# A minibinder for the strand edges of CcmA

The binder covered a surface near the C-terminal end of the cell shape determination protein CcmA from Spirochaetota, where two strands, joined by a short loop, offered backbone hydrogen bonds and hydrophobic side chains. All structures and binding effects here were computed, not measured.

Target sequence: MVNSIVGESTTLRGDFEIDGVLRIDGHFQGSIKGKSEVIIGEKAQASLDLEANDIIIGGKVEGKIKVRGKVRMLPSGHLRGEVIAGKIIIEPGAFFSGQCKMWSE

Starting binder, 77 residues: GSETVTTKLEFNLPSEDDKPETFTIYIEDKDGNELLELEVKVEPGKPVNLPINLVRDEDDELHVKVEEDGEVYYFNQ

The binder's first strand paired with target A94 to G98, and its second with target I88 to I90. Each variant was made from the best design so far, called the parent.

## 1. Positions 27 and 29

The first variant changed I to D at position 27 and D to E at 29. I27 had packed against target I90 and P92, while D29's backbone hydrogen-bonded to target R72. The result was a predicted affinity loss, with no reliable pose. Aspartate probably suited that hydrophobic patch poorly.

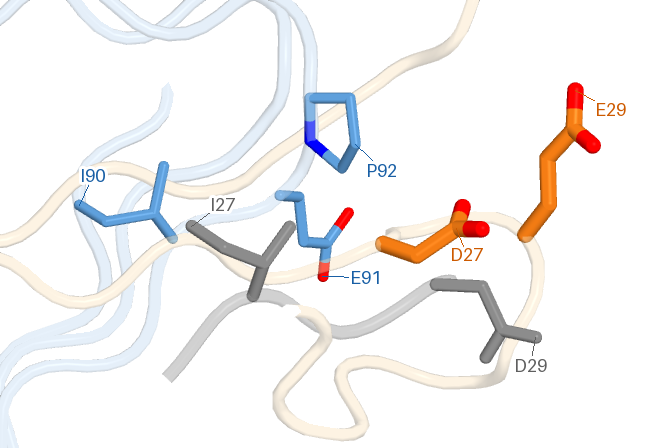
I27D and D29E on the parent's pose near target I90 and P92, with old side chains gray, new ones orange and target residues blue. Dashes in these pictures mark polar contacts in a single prediction; the text goes by what most predictions agree on, which may be fewer bonds.

## 2. Positions 5, 10 and 23

Next came V to T at position 5, E to H at 10 and F to I at 23. The old side chains touched target P92, S97, and C100 with M102, respectively. This variant was predicted to bind more strongly and became the parent. H10 lost the S97 contacts, but binder N12 gained a backbone bond to target C100, and binder E21 a hydrogen bond to target M102. The longer strand pairing may have helped.

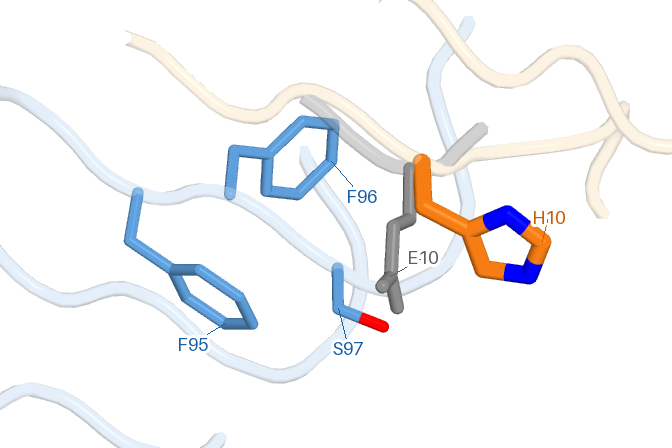
E10H beside target F95, F96 and S97.

## 3. Positions 12, 14 and 25

N to T at position 12 accompanied P to I at 14 and I to Y at 25. N12 had paired with target G98 and C100, P14 touched target E82, Q99 and K101, and I25 touched target I88 and I90. These mutations produced far looser predicted binding and no dependable pose. Tyrosine may have been too bulky, or the loop may have needed proline.

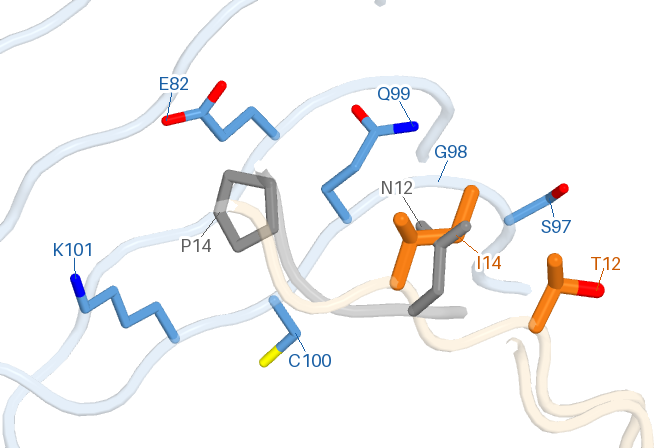
P14I and N12T on the parent's pose along target E82 and S97 to K101.

## 4. Positions 54 and 73

L to V at position 54 shortened a side chain touching target P92, and Y to R at 73 replaced one without steady target contact. Predicted affinity rose, and both were kept. V54 still reached P92 and binder H10 gained a hydrogen bond to target S97, but other contacts vanished, including the backbone bond to target C100. The contacts did not explain the gain.

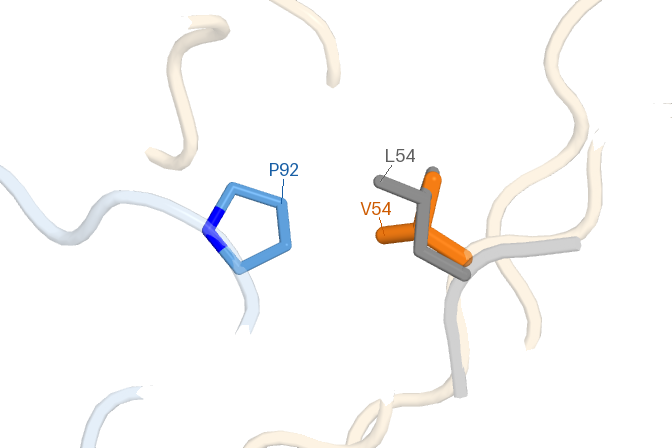
L54V beside target P92.

## 5. Positions 8 and 14

This variant carried K to S at position 8 and P to I at 14. K8 had paired with target A94 and F96 and lain against F95; P14 touched target Q99. It was predicted to bind far less strongly and could not be placed confidently. Serine would likely cover less of F95, and isoleucine would loosen the loop.

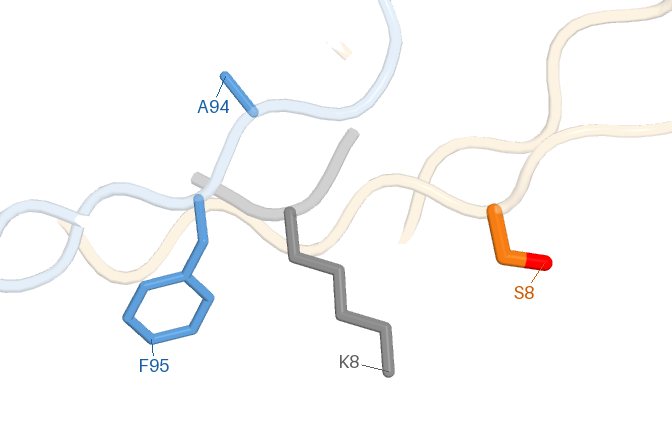
K8S on the parent's pose near target A94 and F95.

## 6. Positions 14 and 21

P to N at position 14 and E to M at 21 replaced residues resting on target Q99 and K101, respectively. Modelled binding was much looser, and the pose uncertain. Losing proline's rigidity was again a plausible cause.

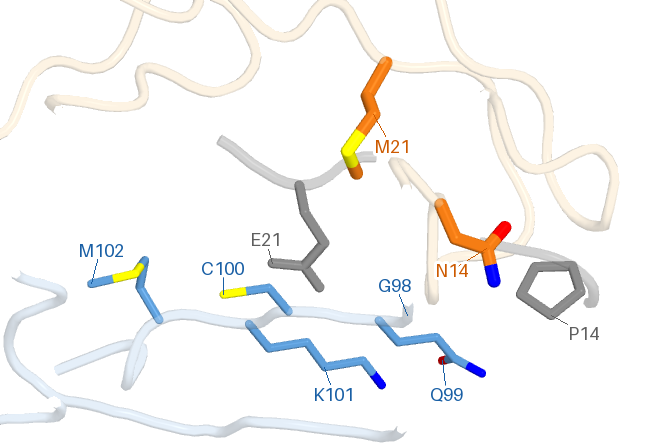
E21M and P14N on the parent's pose along target G98 to M102.

## 7. Positions 6, 9 and 21

The mutations were T to A at position 6, L to F at 9 and E to Q at 21. T6 had grazed target G93 and A94, L9 grazed target I90 and F96, and E21 touched target K101. A large predicted affinity loss followed, without a trustworthy pose. Phenylalanine may have crowded the interface, or alanine weakened the strand.

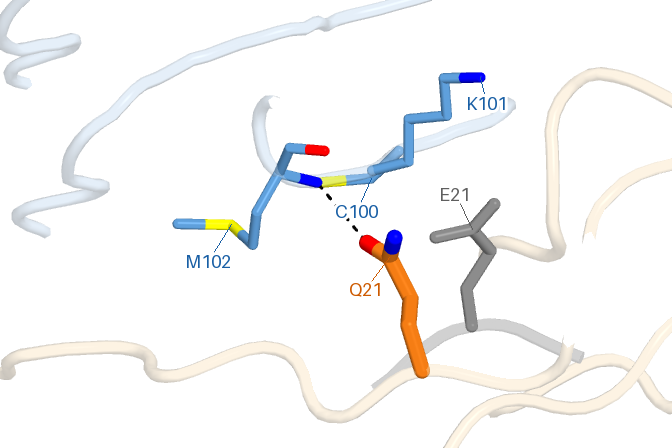
E21Q near target C100, K101 and M102.

## 8. Positions 26 and 27

Y to N at position 26 joined I to R at 27. Y26 had covered target K87 and I89 while pairing with I88 and I90; I27 touched target I90 and P92. The variant was expected to bind far more weakly, with no settled pose. Polar replacements probably left these hydrophobic surfaces poorly covered.

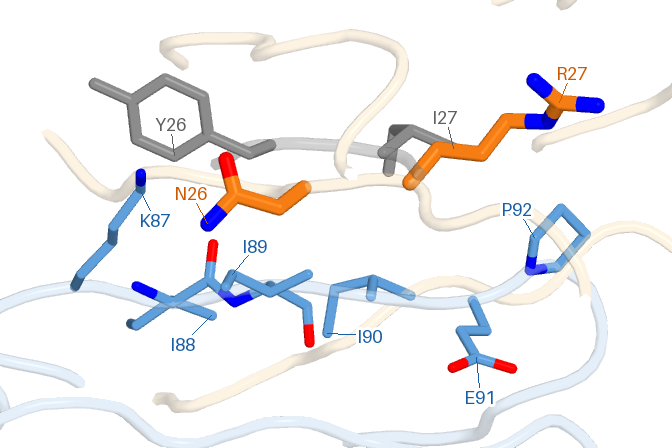
Y26N and I27R on the parent's pose along target K87 to P92.

## 9. Positions 11 and 28

F to L at position 11 altered a contact with target F96 and C100, and E to Q at 28 altered a salt bridge to target R72. Together they produced looser predicted binding. L11 no longer reached C100, and Q28 made only a neutral hydrogen bond to R72. Either could have accounted for the loss.

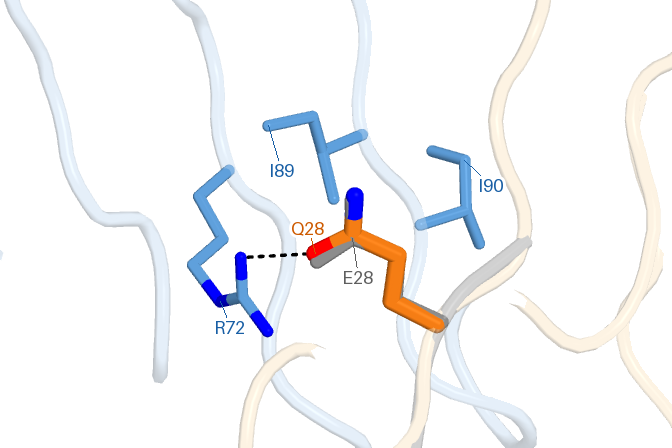
E28Q beside target R72, I89 and I90.

## 10. Positions 9, 26 and 29

Here the mutations were L to R at position 9, Y to K at 26 and D to W at 29. L9 had brushed target I90 and F96, Y26 covered target K87 and I89, and D29's backbone bonded to target R72. Predicted affinity fell sharply, leaving no reliable pose. Arginine among hydrophobic residues and lysine beside K87 both seemed unfavorable.

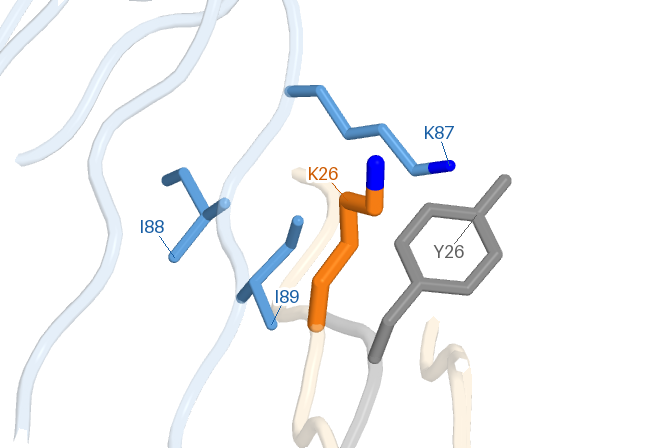
Y26K on the parent's pose near target K87, I88 and I89.

## 11. Positions 14 and 23

P to K at position 14 and I to M at 23 changed residues touching target Q99 and C100, respectively. The variant was predicted to bind much less strongly, and its placement was doubtful. Every variant lacking P14 had fared this way, suggesting that proline shaped the loop, though it was never mutated alone.

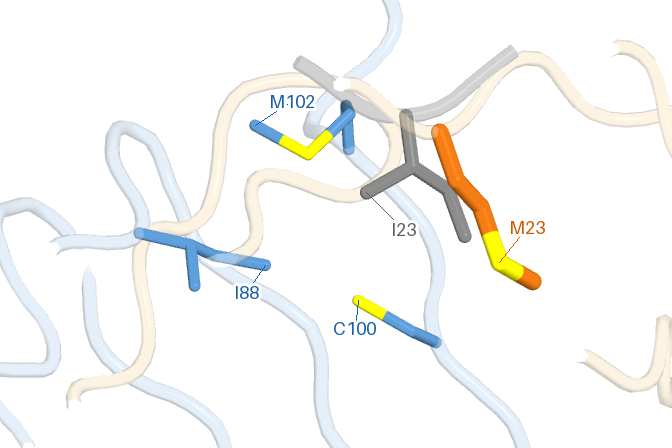
I23M on the parent's pose near target I88, C100 and M102.

## 12. Positions 7 and 10

T to P at position 7 came with H to N at 10. T7 had hydrogen-bonded to the backbone of target G93 and touched A94; H10 paired with target F96 and G98 and bonded to S97. The pair produced far looser computed binding and no convincing pose. Proline, which cannot donate a hydrogen bond, probably disrupted the strand.

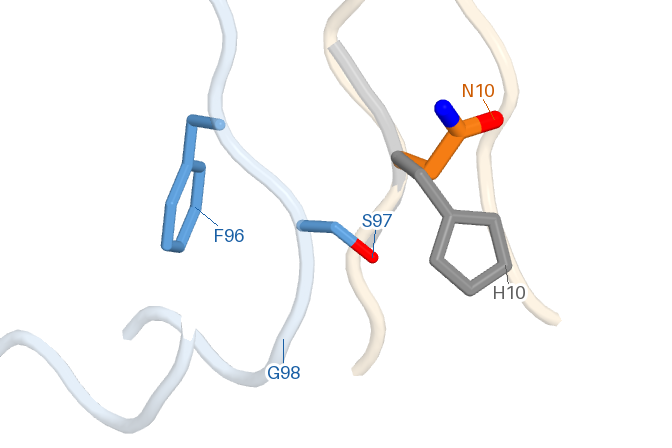
H10N near target F96, S97 and G98.

## 13. Positions 12 and 21

N to K at position 12 and E to Q at 21 replaced residues that paired with target G98 and touched target K101, respectively. There was a predicted affinity gain, and this became the parent. K12 restored the backbone bond to target C100, while Q21 packed against target K101 and M102 and hydrogen-bonded to M102's backbone. Better anchoring here was the likely reason, and it suggested that Q21 alone had not undone variant 7.

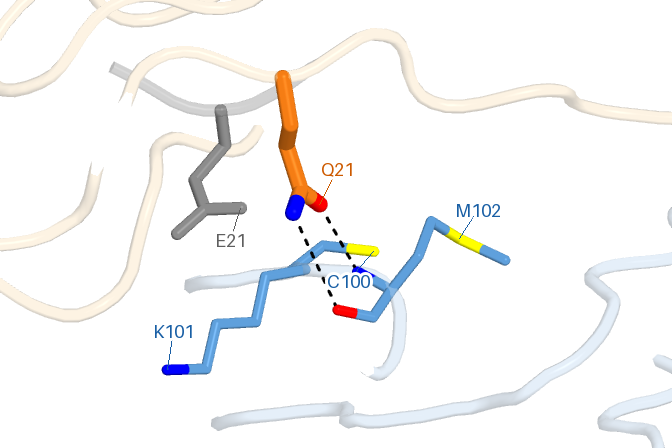
E21Q beside target C100, K101 and M102.

## 14. Positions 6, 35 and 54

This variant combined T to Q at position 6, L to I at 35 and V to D at 54. T6 had skimmed target G93 and A94, while L35 and V54 touched target P92. It was predicted to bind far less strongly. I35 scarcely reached P92, and binder D29 lost its bond to target R72. D54 still touched P92, probably a costly place for a charge.

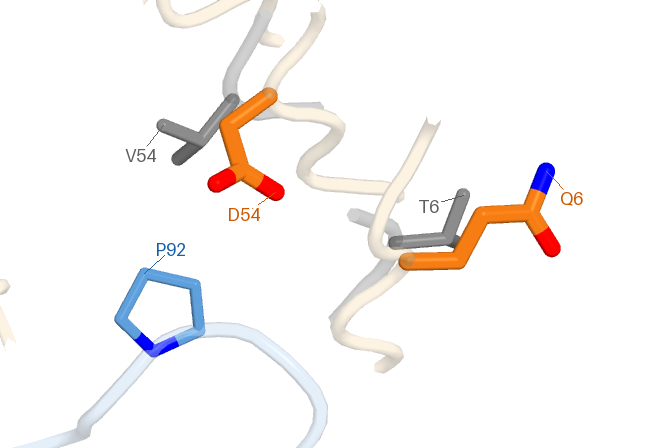
T6Q and V54D around target P92.

## 15. Positions 10 and 51

H to S at position 10 was paired with P to K at 51. H10 had made backbone bonds to target F96 and G98; P51 had no steady target contact. The mutations produced far tighter predicted binding and were carried forward. S10 kept both bonds and binder L9 gained packing on target F96, hardly enough to explain the gain. Removing a proline from the fourth strand may have steadied the fold.

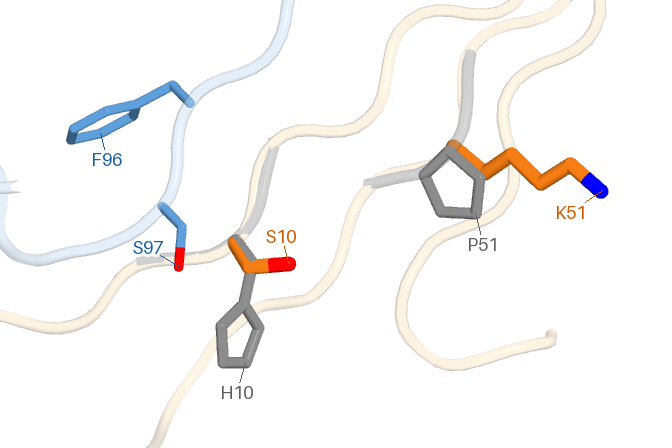
H10S and P51K, with target F96 and S97.

## 16. Positions 6, 11 and 21

T to I at position 6 accompanied F to L at 11 and Q to N at 21. T6 had grazed target G93 and A94, F11 touched target F96, Q99 and C100, and Q21 held target K101 and M102. The predicted affinity loss was large and the pose unreliable. The smaller side chains at 11 and 21 may have fallen short of their partners.

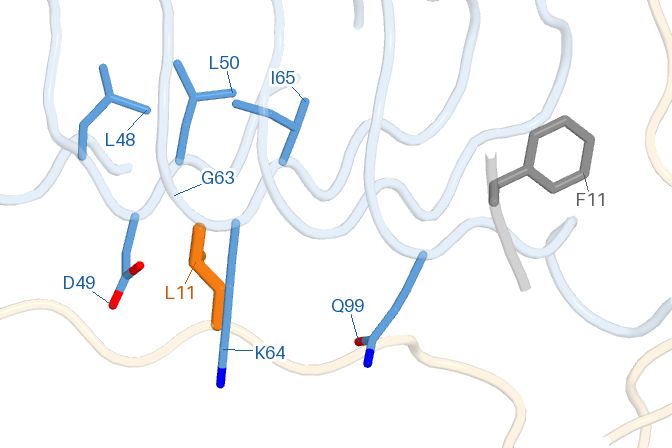
F11L on the parent's pose, with target L48 to L50, G63 to I65 and Q99.

## 17. Positions 10 and 21

S to V at position 10 and Q to N at 21 changed residues bonded to the target backbone, at F96 and G98 and at M102, respectively. The variant was expected to bind far more weakly and had no secure pose. Asparagine's shorter reach, shared with variant 16, was a possible cause.

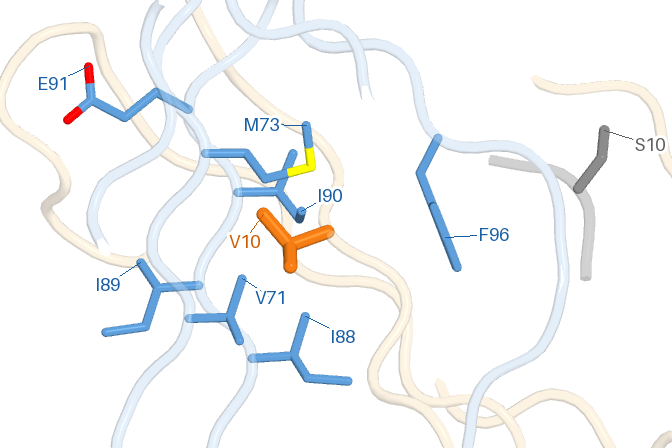
S10V on the parent's pose, with target I88 to E91 and F96.

## 18. Positions 11, 23 and 28

F to M at position 11 joined I to F at 23 and E to L at 28. F11 had touched target F96, Q99 and C100, I23 touched target C100 and M102, and E28 formed the salt bridge with target R72. Modelled binding became much looser. M11 lost Q99 and F23 added target K101, whose salt bridge shifted from binder D18 to D17. L28 could not pair with R72, probably contributing to the loss.

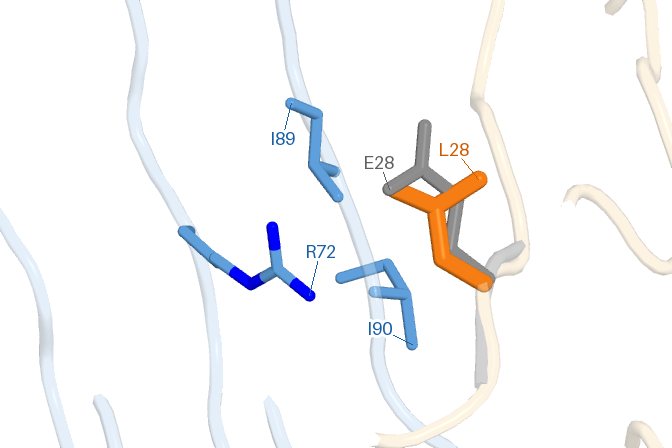
E28L beside target R72, I89 and I90.

## 19. Positions 9 and 11

L to I at position 9 and F to Y at 11 replaced residues packed against target I90 and F96, and F96, Q99 and C100, respectively. Predicted affinity dropped steeply. Both new residues kept those contacts, and only binder L13's contact with target K101 disappeared, explaining little. A buried hydroxyl or altered branching may have strained the fit.

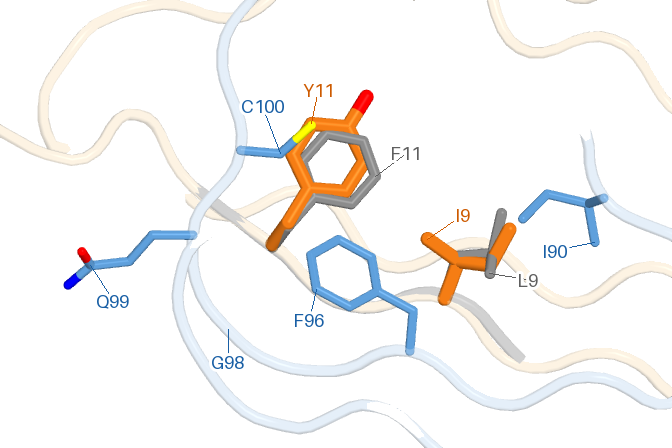
F11Y and L9I near target I90, F96 and G98 to C100.

## What the target wants

Variant 15 was the best overall, with a confidently modelled interface and far stronger predicted binding than the start.

Final sequence: GSETTTTKLSFKLPSEDDKPQTITIYIEDKDGNELLELEVKVEPGKPVNLKINVVRDEDDELHVKVEEDGEVRYFNQ

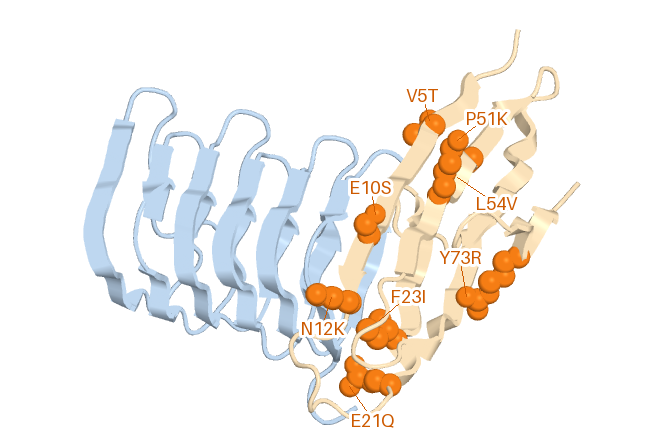
The final complex, with target pale blue, binder pale orange and side chains differing from the start as orange spheres.

The predictions favored backbone pairing along both target strands: binder positions 8, 10 and 12 with target A94 to C100, and 26 and 28 with target I88 and I90. They favored hydrophobic L9, F11, I23, I25 and I27 against target I90, F96, C100 and M102, with binder Y26 over target K87 and I89, and binder L35 and V54 around target P92.

At the margins, they favored binder E28 and D18 opposite target R72 and K101, T7 and Q21 hydrogen-bonding to the target backbone, and P14 in the loop. They disfavored charges in the hydrophobic patches, proline in the first strand, and even conservative replacements of F11. Because mutations always came in groups, each single-residue preference remained an inference.